# Side-chain edits to a nanobody against TusD

The surface this nanobody covers on TusD, a subunit of a bacterial sulfurtransferase complex, consists mainly of a helix and a neighbouring strand. Both offer nonpolar side chains and exposed backbone groups. All structures and outcomes here are computed predictions, untested by experiment.

Target sequence: MIFSLAVYGAPYSSQASDSAYRFAAAALAGGHSIYRLFFYADGVHNATRLAAPPQDELDLPQRWRTLIQAHKIDSVVCIAAALRRGIINREEAERYERDADNLAPGFEISGLGQLVDAAVHSDRLVTFGD

Starting nanobody: EVQLLESGGGEVQPGGSLRLSCAASGFTVSDYPMSWYRQAPGKQREWVSVINRDGDADYAESVKGRFTISRDNAKNTLYLQMSSLRAEDTAVYYCAKLETVPRLFVIYWGQGTLVTVKP

Here is the predicted structure of the unmutated complex.
Amino acid sequence: MIFSLAVYGAPYSSQASDSAYRFAAAALAGGHSIYRLFFYADGVHNATRLAAPPQDELDLPQRWRTLIQAHKIDSVVCIAAALRRGIINREEAERYERDADNLAPGFEISGLGQLVDAAVHSDRLVTFGD
Amino acid sequence: EVQLLESGGGEVQPGGSLRLSCAASGFTVSDYPMSWYRQAPGKQREWVSVINRDGDADYAESVKGRFTISRDNAKNTLYLQMSSLRAEDTAVYYCAKLETVPRLFVIYWGQGTLVTVKP
Repeated sequence: MIFSLAVYGAPYSSQASDSAYRFAAAALAGGHSIYRLFFYADGVHNATRLAAPPQDELDLPQRWRTLIQAHKIDSVVCIAAALRRGIINREEAERYERDADNLAPGFEISGLGQLVDAAVHSDRLVTFGD
Repeated sequence: EVQLLESGGGEVQPGGSLRLSCAASGFTVSDYPMSWYRQAPGKQREWVSVINRDGDADYAESVKGRFTISRDNAKNTLYLQMSSLRAEDTAVYYCAKLETVPRLFVIYWGQGTLVTVKP
């Protein structure tokens, strides 16, 4: 099957991101494919390269990056949700005159249209929120 | 109970304009993301535009600057204003209601309205 995942929950503040990661890993191990990961609402916090969890906690943003790179998954962070929450790439940081950028490698900032596109290119678009 | 009725399709010359309407019933259009998709003969259905609950819109690159999505909440109606139409825009256009239910993203489709741009 072809899946896409929509992740609405931040790492560490809800189970939604961990559930989505486990689903993605299991689907790939089962021989299925992932068309797109879409991070929306608080889910955009999965895409920062700056999160530093306590050493006794799972580094879920790092696990996402590893999975994405290993399988070349198309991974999108919603621009409106991201910028509002301080998740920003170099281009948008220059545009908004910010002195730093924090979008992790393997993620792209784009619009809600990428979620809507995934819905018709997938057999299932599975959502993970609270 | 969800119903989406598209209208406003027809034949138009290249460079022309059309306004598509989608009358909704069974729900309030401002409570959900709403979208236009299109399907040309022999091709996959593709998204054209989406408007979220807050009124923010996004467009496929092929239509950006030429199409405008909007809604009239008093009439419970979604619109697509199309201008500078090209032959490549010939398709059946579908109105869609987008909804997240637990663990699933769901699309409710209209019946479609045909837009033909004459060569």

Numbering is sequential along each chain, not by an antibody scheme. At the start, binder Y37, W47 and V50 surround V116 of the target helix, binder I107 and W109 meet target A119 and V120, and binder D58 lies at the helix's beginning. The CDR3 loop runs along the target strand. Each trial edits the template, the best design so far, and is compared with it.

Trial 1. Changing L to E at position 104 and F to L at position 105, both in CDR3, is expected to give a much weaker binder. Residue 105 keeps its backbone hydrogen bond and packing with target L125 but loses target L115 and A119. E104, like the leucine before it, only grazes the strand. The nanobody shifts, and its W109 leaves target V120. This trial cannot separate the two effects.

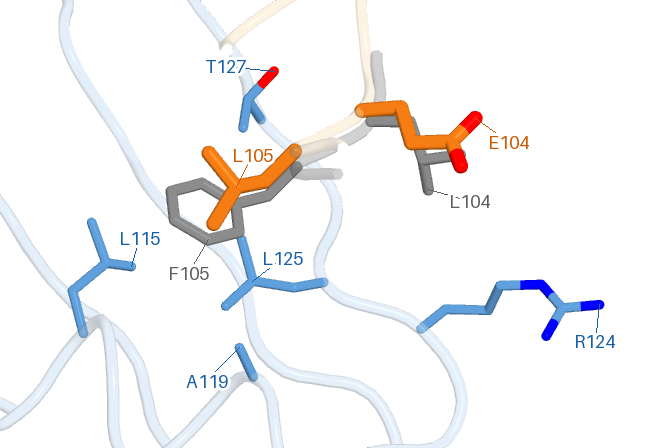
L to E at position 104 and F to L at position 105, with old side chains gray, new ones orange, and target L115, A119, R124, L125 and T127 blue. Dashes in these pictures mark polar contacts in a single prediction; the description keeps to bonds found in a majority of the models.

Trial 2. With A to I at position 57, in CDR2, the design is expected to be a stronger binder and becomes the template. Neither side chain makes lasting contact with the target, so the contacts do not explain the gain.

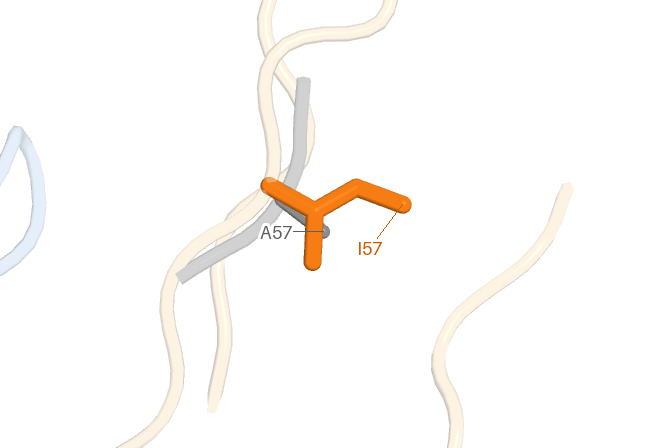
A to I at position 57, with no target residue near enough to draw.

Trial 3. V to T at position 101, in CDR3, leaves predicted binding about the same. Valine brushes target T127, whereas threonine forms a hydrogen bond through its backbone to target Y8. Elsewhere the binder gains contacts with target Y8, L112 and V120, but loses two with T127 and a hydrogen bond to L112. These may roughly cancel, and the template stays.

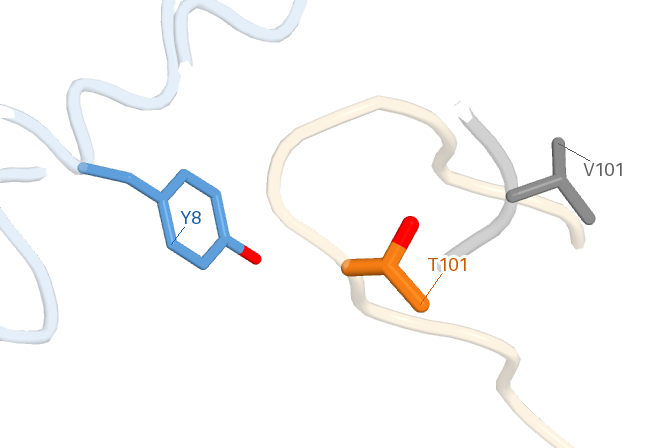
V to T at position 101 near target Y8, with the old binder laid onto the new pose.

Trial 4. S to Y at position 35, in CDR1, yields what is expected to be a much weaker binder. The serine lightly touches target V116, and the variant cannot be placed reliably on the target. A large ring may be hard to accommodate so close to the helix.

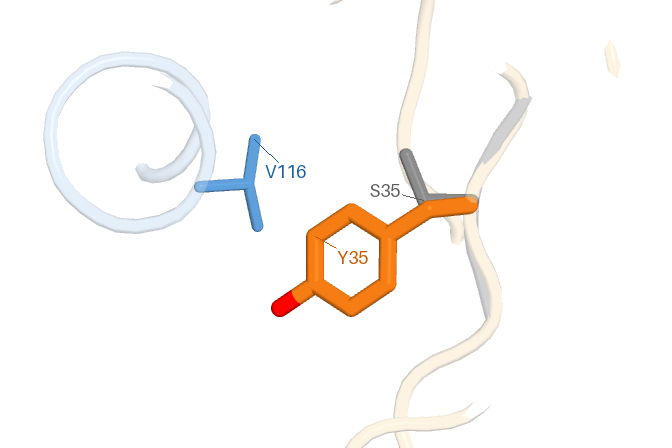
S to Y at position 35 near target V116, with the variant laid onto the earlier pose.

Trial 5. After D to I at position 58, in CDR2, a much weaker binder is expected. The aspartate rests against target G111 and G113 and hydrogen-bonds to the backbone of L112 and G113. The first turn of a helix typically has free NH groups, which suit a carboxylate. Isoleucine's side chain cannot accept their hydrogen bonds, which may be why no dependable pose emerges.

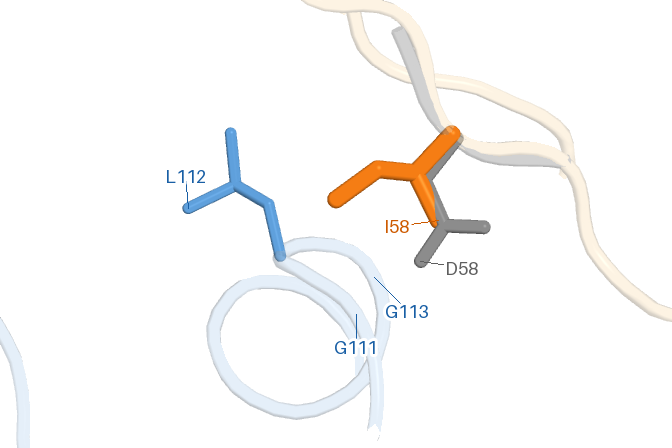
D to I at position 58, overlaid on the earlier pose beside target G111, L112 and G113.

Trial 6. F to P at position 105 is expected to make a far weaker binder. The phenylalanine contacts target L115, A119 and L125 and pairs backbone to backbone with L125, while the variant's placement is uncertain. Proline lacks a backbone NH and restricts the chain, so it probably disrupts the pairing.

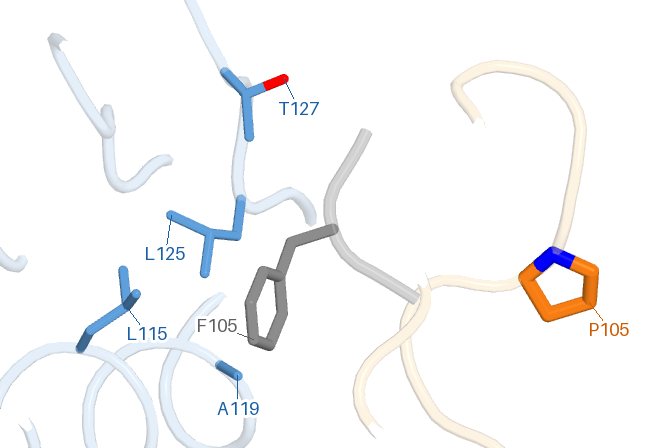
F to P at position 105, overlaid on the earlier pose with target L115, A119, L125 and T127.

Trial 7. The variant with D to F at position 58 is expected to be a much weaker binder. No convincing complex is modelled. The ring brings bulk to the start of the target helix and cannot replace the aspartate's hydrogen bonds, and either could contribute.

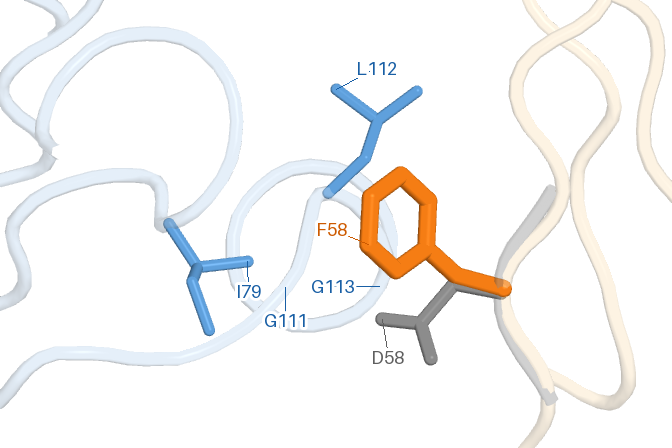
D to F at position 58, overlaid on the earlier pose with target I79, G111, L112 and G113.

Trial 8. D to L at position 58 is expected to produce a much weaker binder. Again the pose is unresolved. Leucine resembles aspartate in shape, which suggests that the polar bonds to target L112 and G113 matter more than filling the space.

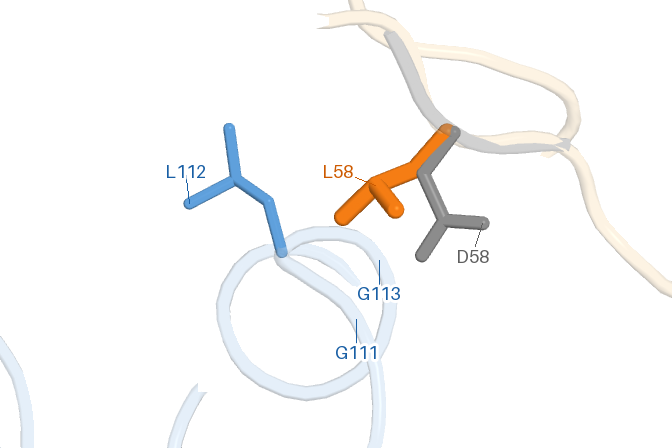
D to L at position 58, overlaid on the earlier pose with target G111, L112 and G113.

Trial 9. With P to W at position 33, in CDR1, a stronger binder is expected, and the edit joins I57 in the template. Proline has no steady contact, whereas tryptophan lies against target Y40, L112 and L115. Its broad ring likely buries nonpolar surface that proline cannot reach. Binder D58 also gains packing with target L112, and binder F105 with target T127.

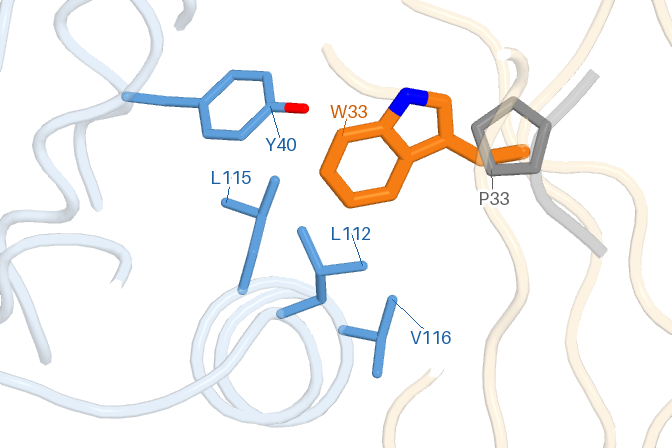
P to W at position 33, with target Y40, L112, L115 and V116.

Trial 10. Changing F to H at position 105 is expected to give a far weaker binder. Histidine keeps none of the phenylalanine's contacts, including the backbone bond to target L125. The nanobody shifts: its D56 and R103 find new contacts, but its Y37 and W47 lose some on the helix. The more polar ring may suit this nonpolar patch poorly.

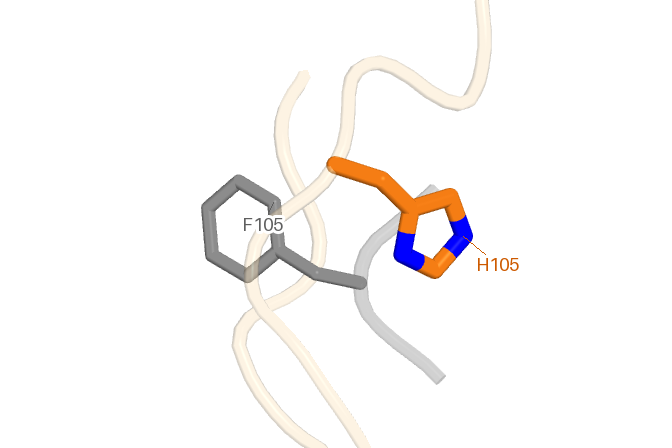
F to H at position 105, with the old binder laid onto the new pose and no target residue near enough to draw.

Trial 11. D to E at position 58 is expected to make a weaker binder. Glutamate keeps both hydrogen bonds and the contact with target G111, but no longer nestles against L112 and G113. Since the charge is unchanged, the extra length is the likely cause.

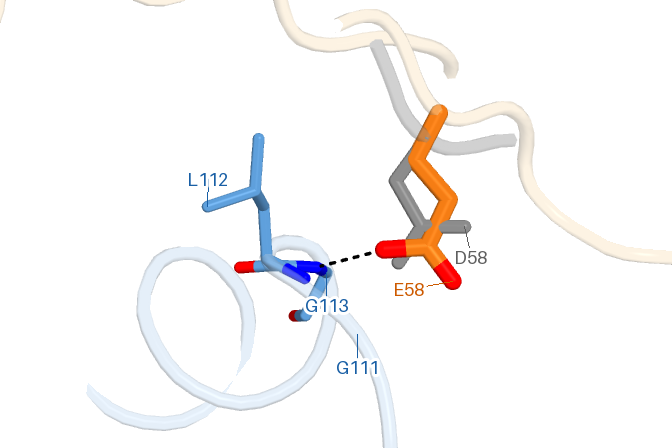
D to E at position 58, with target G111, L112 and G113.

Trial 12. Combining P to N at position 102 with F to L at position 105 is expected to give a stronger binder, and both edits enter the template. Residue 102 has no steady target contact before or after. L105 keeps the backbone bond and packing with target L125 but gives up L115, A119 and T127, while binder L104 gains target V126. Removing proline may let CDR3 settle differently, though neither edit can be credited alone. The same leucine appears in trial 1, so its value may depend on the surrounding sequence.

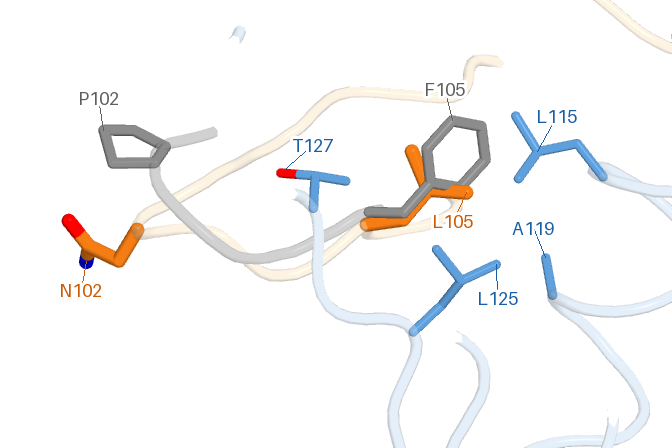
P to N at position 102 and F to L at position 105, with target L115, A119, L125 and T127.

Trial 13. With D to G at position 56 and T to A at position 100, the binder is expected to be about equally strong, and the template stays. CDR2 residue 56 loses its salt bridge to target R84, and CDR3 residue 100 now only skims target T127. Neither original contact seems essential.

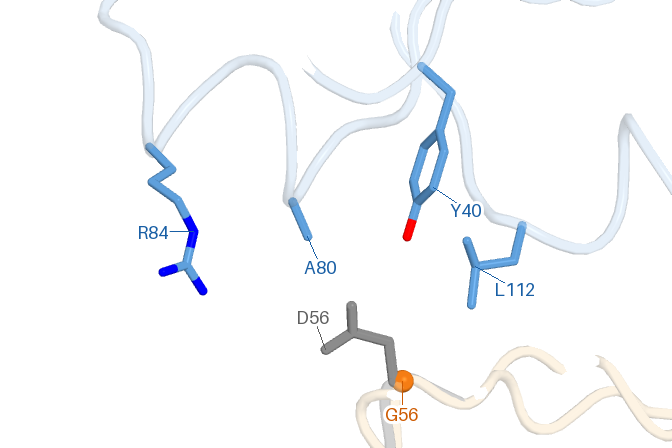
D to G at position 56, with target Y40, A80, R84 and L112.

Trial 14. R to V at position 103, in CDR3, leaves expected strength essentially unchanged and is not carried forward. Valine adds packing against target V126 and preserves the hydrogen bonds to T127. Those bonds use the binder's backbone, which may explain why such different side chains serve equally.

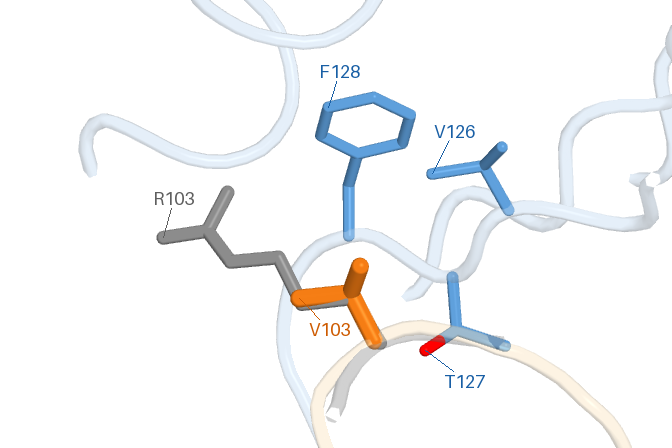
R to V at position 103, with target V126, T127 and F128.

Trial 15. S to R at position 35 together with D to S at position 56 is expected to yield a much weaker binder. No reliable pose is found. Because trial 13 tolerates losing the salt bridge to target R84, suspicion falls on the long, charged arginine beside target V116, although that edit is not tested alone.

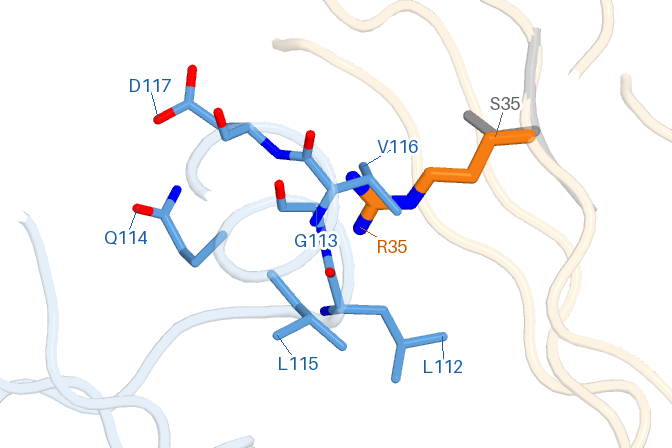
S to R at position 35, overlaid on the earlier pose with target L112 through D117.

Trial 16. S to Y at position 35, now on the current template, is expected to give a much weaker binder. This time the tyrosine is modelled against target V116, but binder Y37 loses its hydrogen bond to that residue, binder L98 loses its packing there, and binder I107 leaves target A119. New contacts with target Y40 and T127 apparently do not compensate. The ring seems to displace its neighbours from the helix.

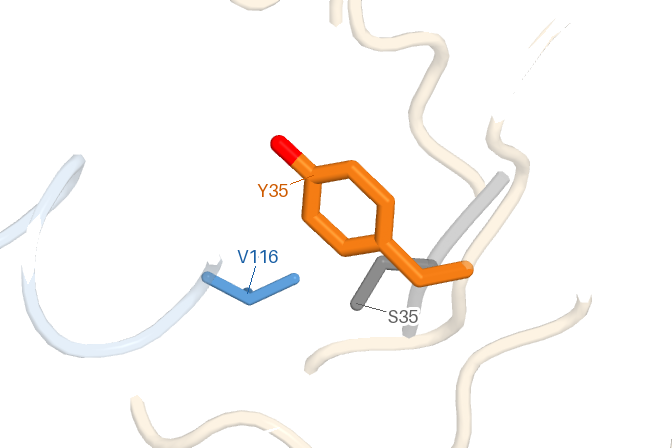
S to Y at position 35, with target V116.

Trial 17. After D to T at position 58, the design is expected to be a weaker binder. Threonine keeps the hydrogen bond to target L112 but loses the one to G113, along with the packing. One hydroxyl appears to be only a partial substitute for a carboxylate.

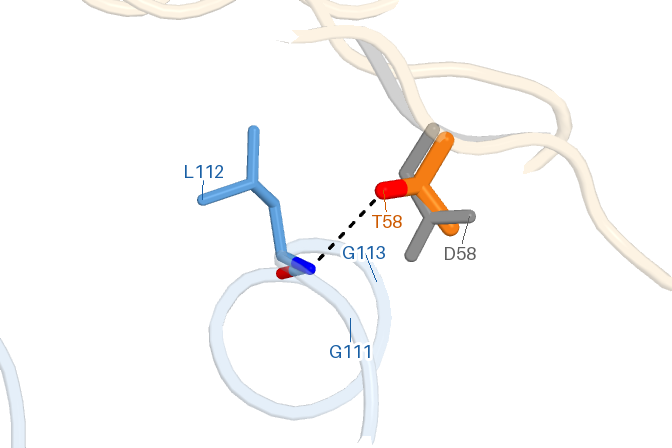
D to T at position 58, with target G111, L112 and G113.

Trial 18. D to H at position 58 with I to Y at position 107 is expected to make a far weaker binder. The edits replace the aspartate at the helix's start and enlarge the CDR3 residue facing target A119, and the resulting pose is uncertain. The other variants at position 58 suggest that histidine could suffice for the loss, but tyrosine's share is unknown.

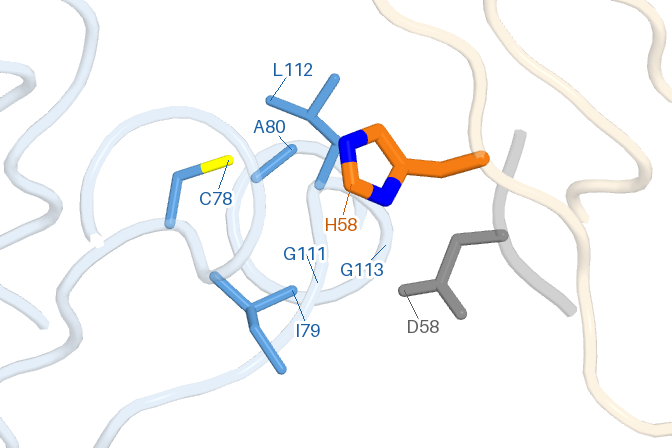
D to H at position 58, overlaid on the earlier pose with target C78 through A80 and G111 through G113.

The best design overall is the template from trial 12, carrying W33, I57, N102 and L105. It is expected to be a much stronger binder than the start, and its interface is predicted with confidence.

Final nanobody: EVQLLESGGGEVQPGGSLRLSCAASGFTVSDYWMSWYRQAPGKQREWVSVINRDGDIDYAESVKGRFTISRDNAKNTLYLQMSSLRAEDTAVYYCAKLETVNRLLVIYWGQGTLVTVKP

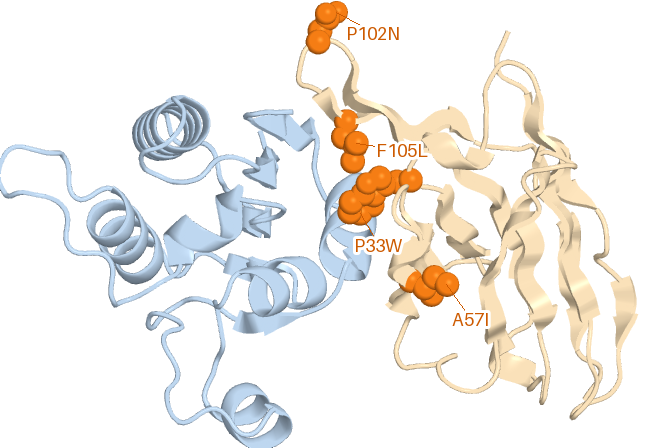
The final complex, with the target pale blue, the binder pale orange, and side chains that differ from the start as orange spheres.

Against TusD, the predictions favor a binder that covers the helix and pairs with the strand. At binder position 58 they favor aspartate, which bonds to the backbone of target L112 and G113 and outranks every replacement tried. At position 33 they favor tryptophan, whose ring reaches target F38, Y40, L112 and L115 in the final model. The aromatic and aliphatic binder residues Y37, W47, V50, L98, I107 and W109 cover the helix, though none is edited alone. Isoleucine is preferred to alanine at position 57 without an evident contact.

Along the strand, the predictions favor backbone pairing from binder positions 103 and 105 to target T127 and L125, with a nonpolar side chain at 105: phenylalanine, or leucine alongside N102. Binder positions 56, 100, 101 and 103 tolerate some change. The edits to avoid are bulky replacements for S35, proline or histidine at position 105, and the loss of D58.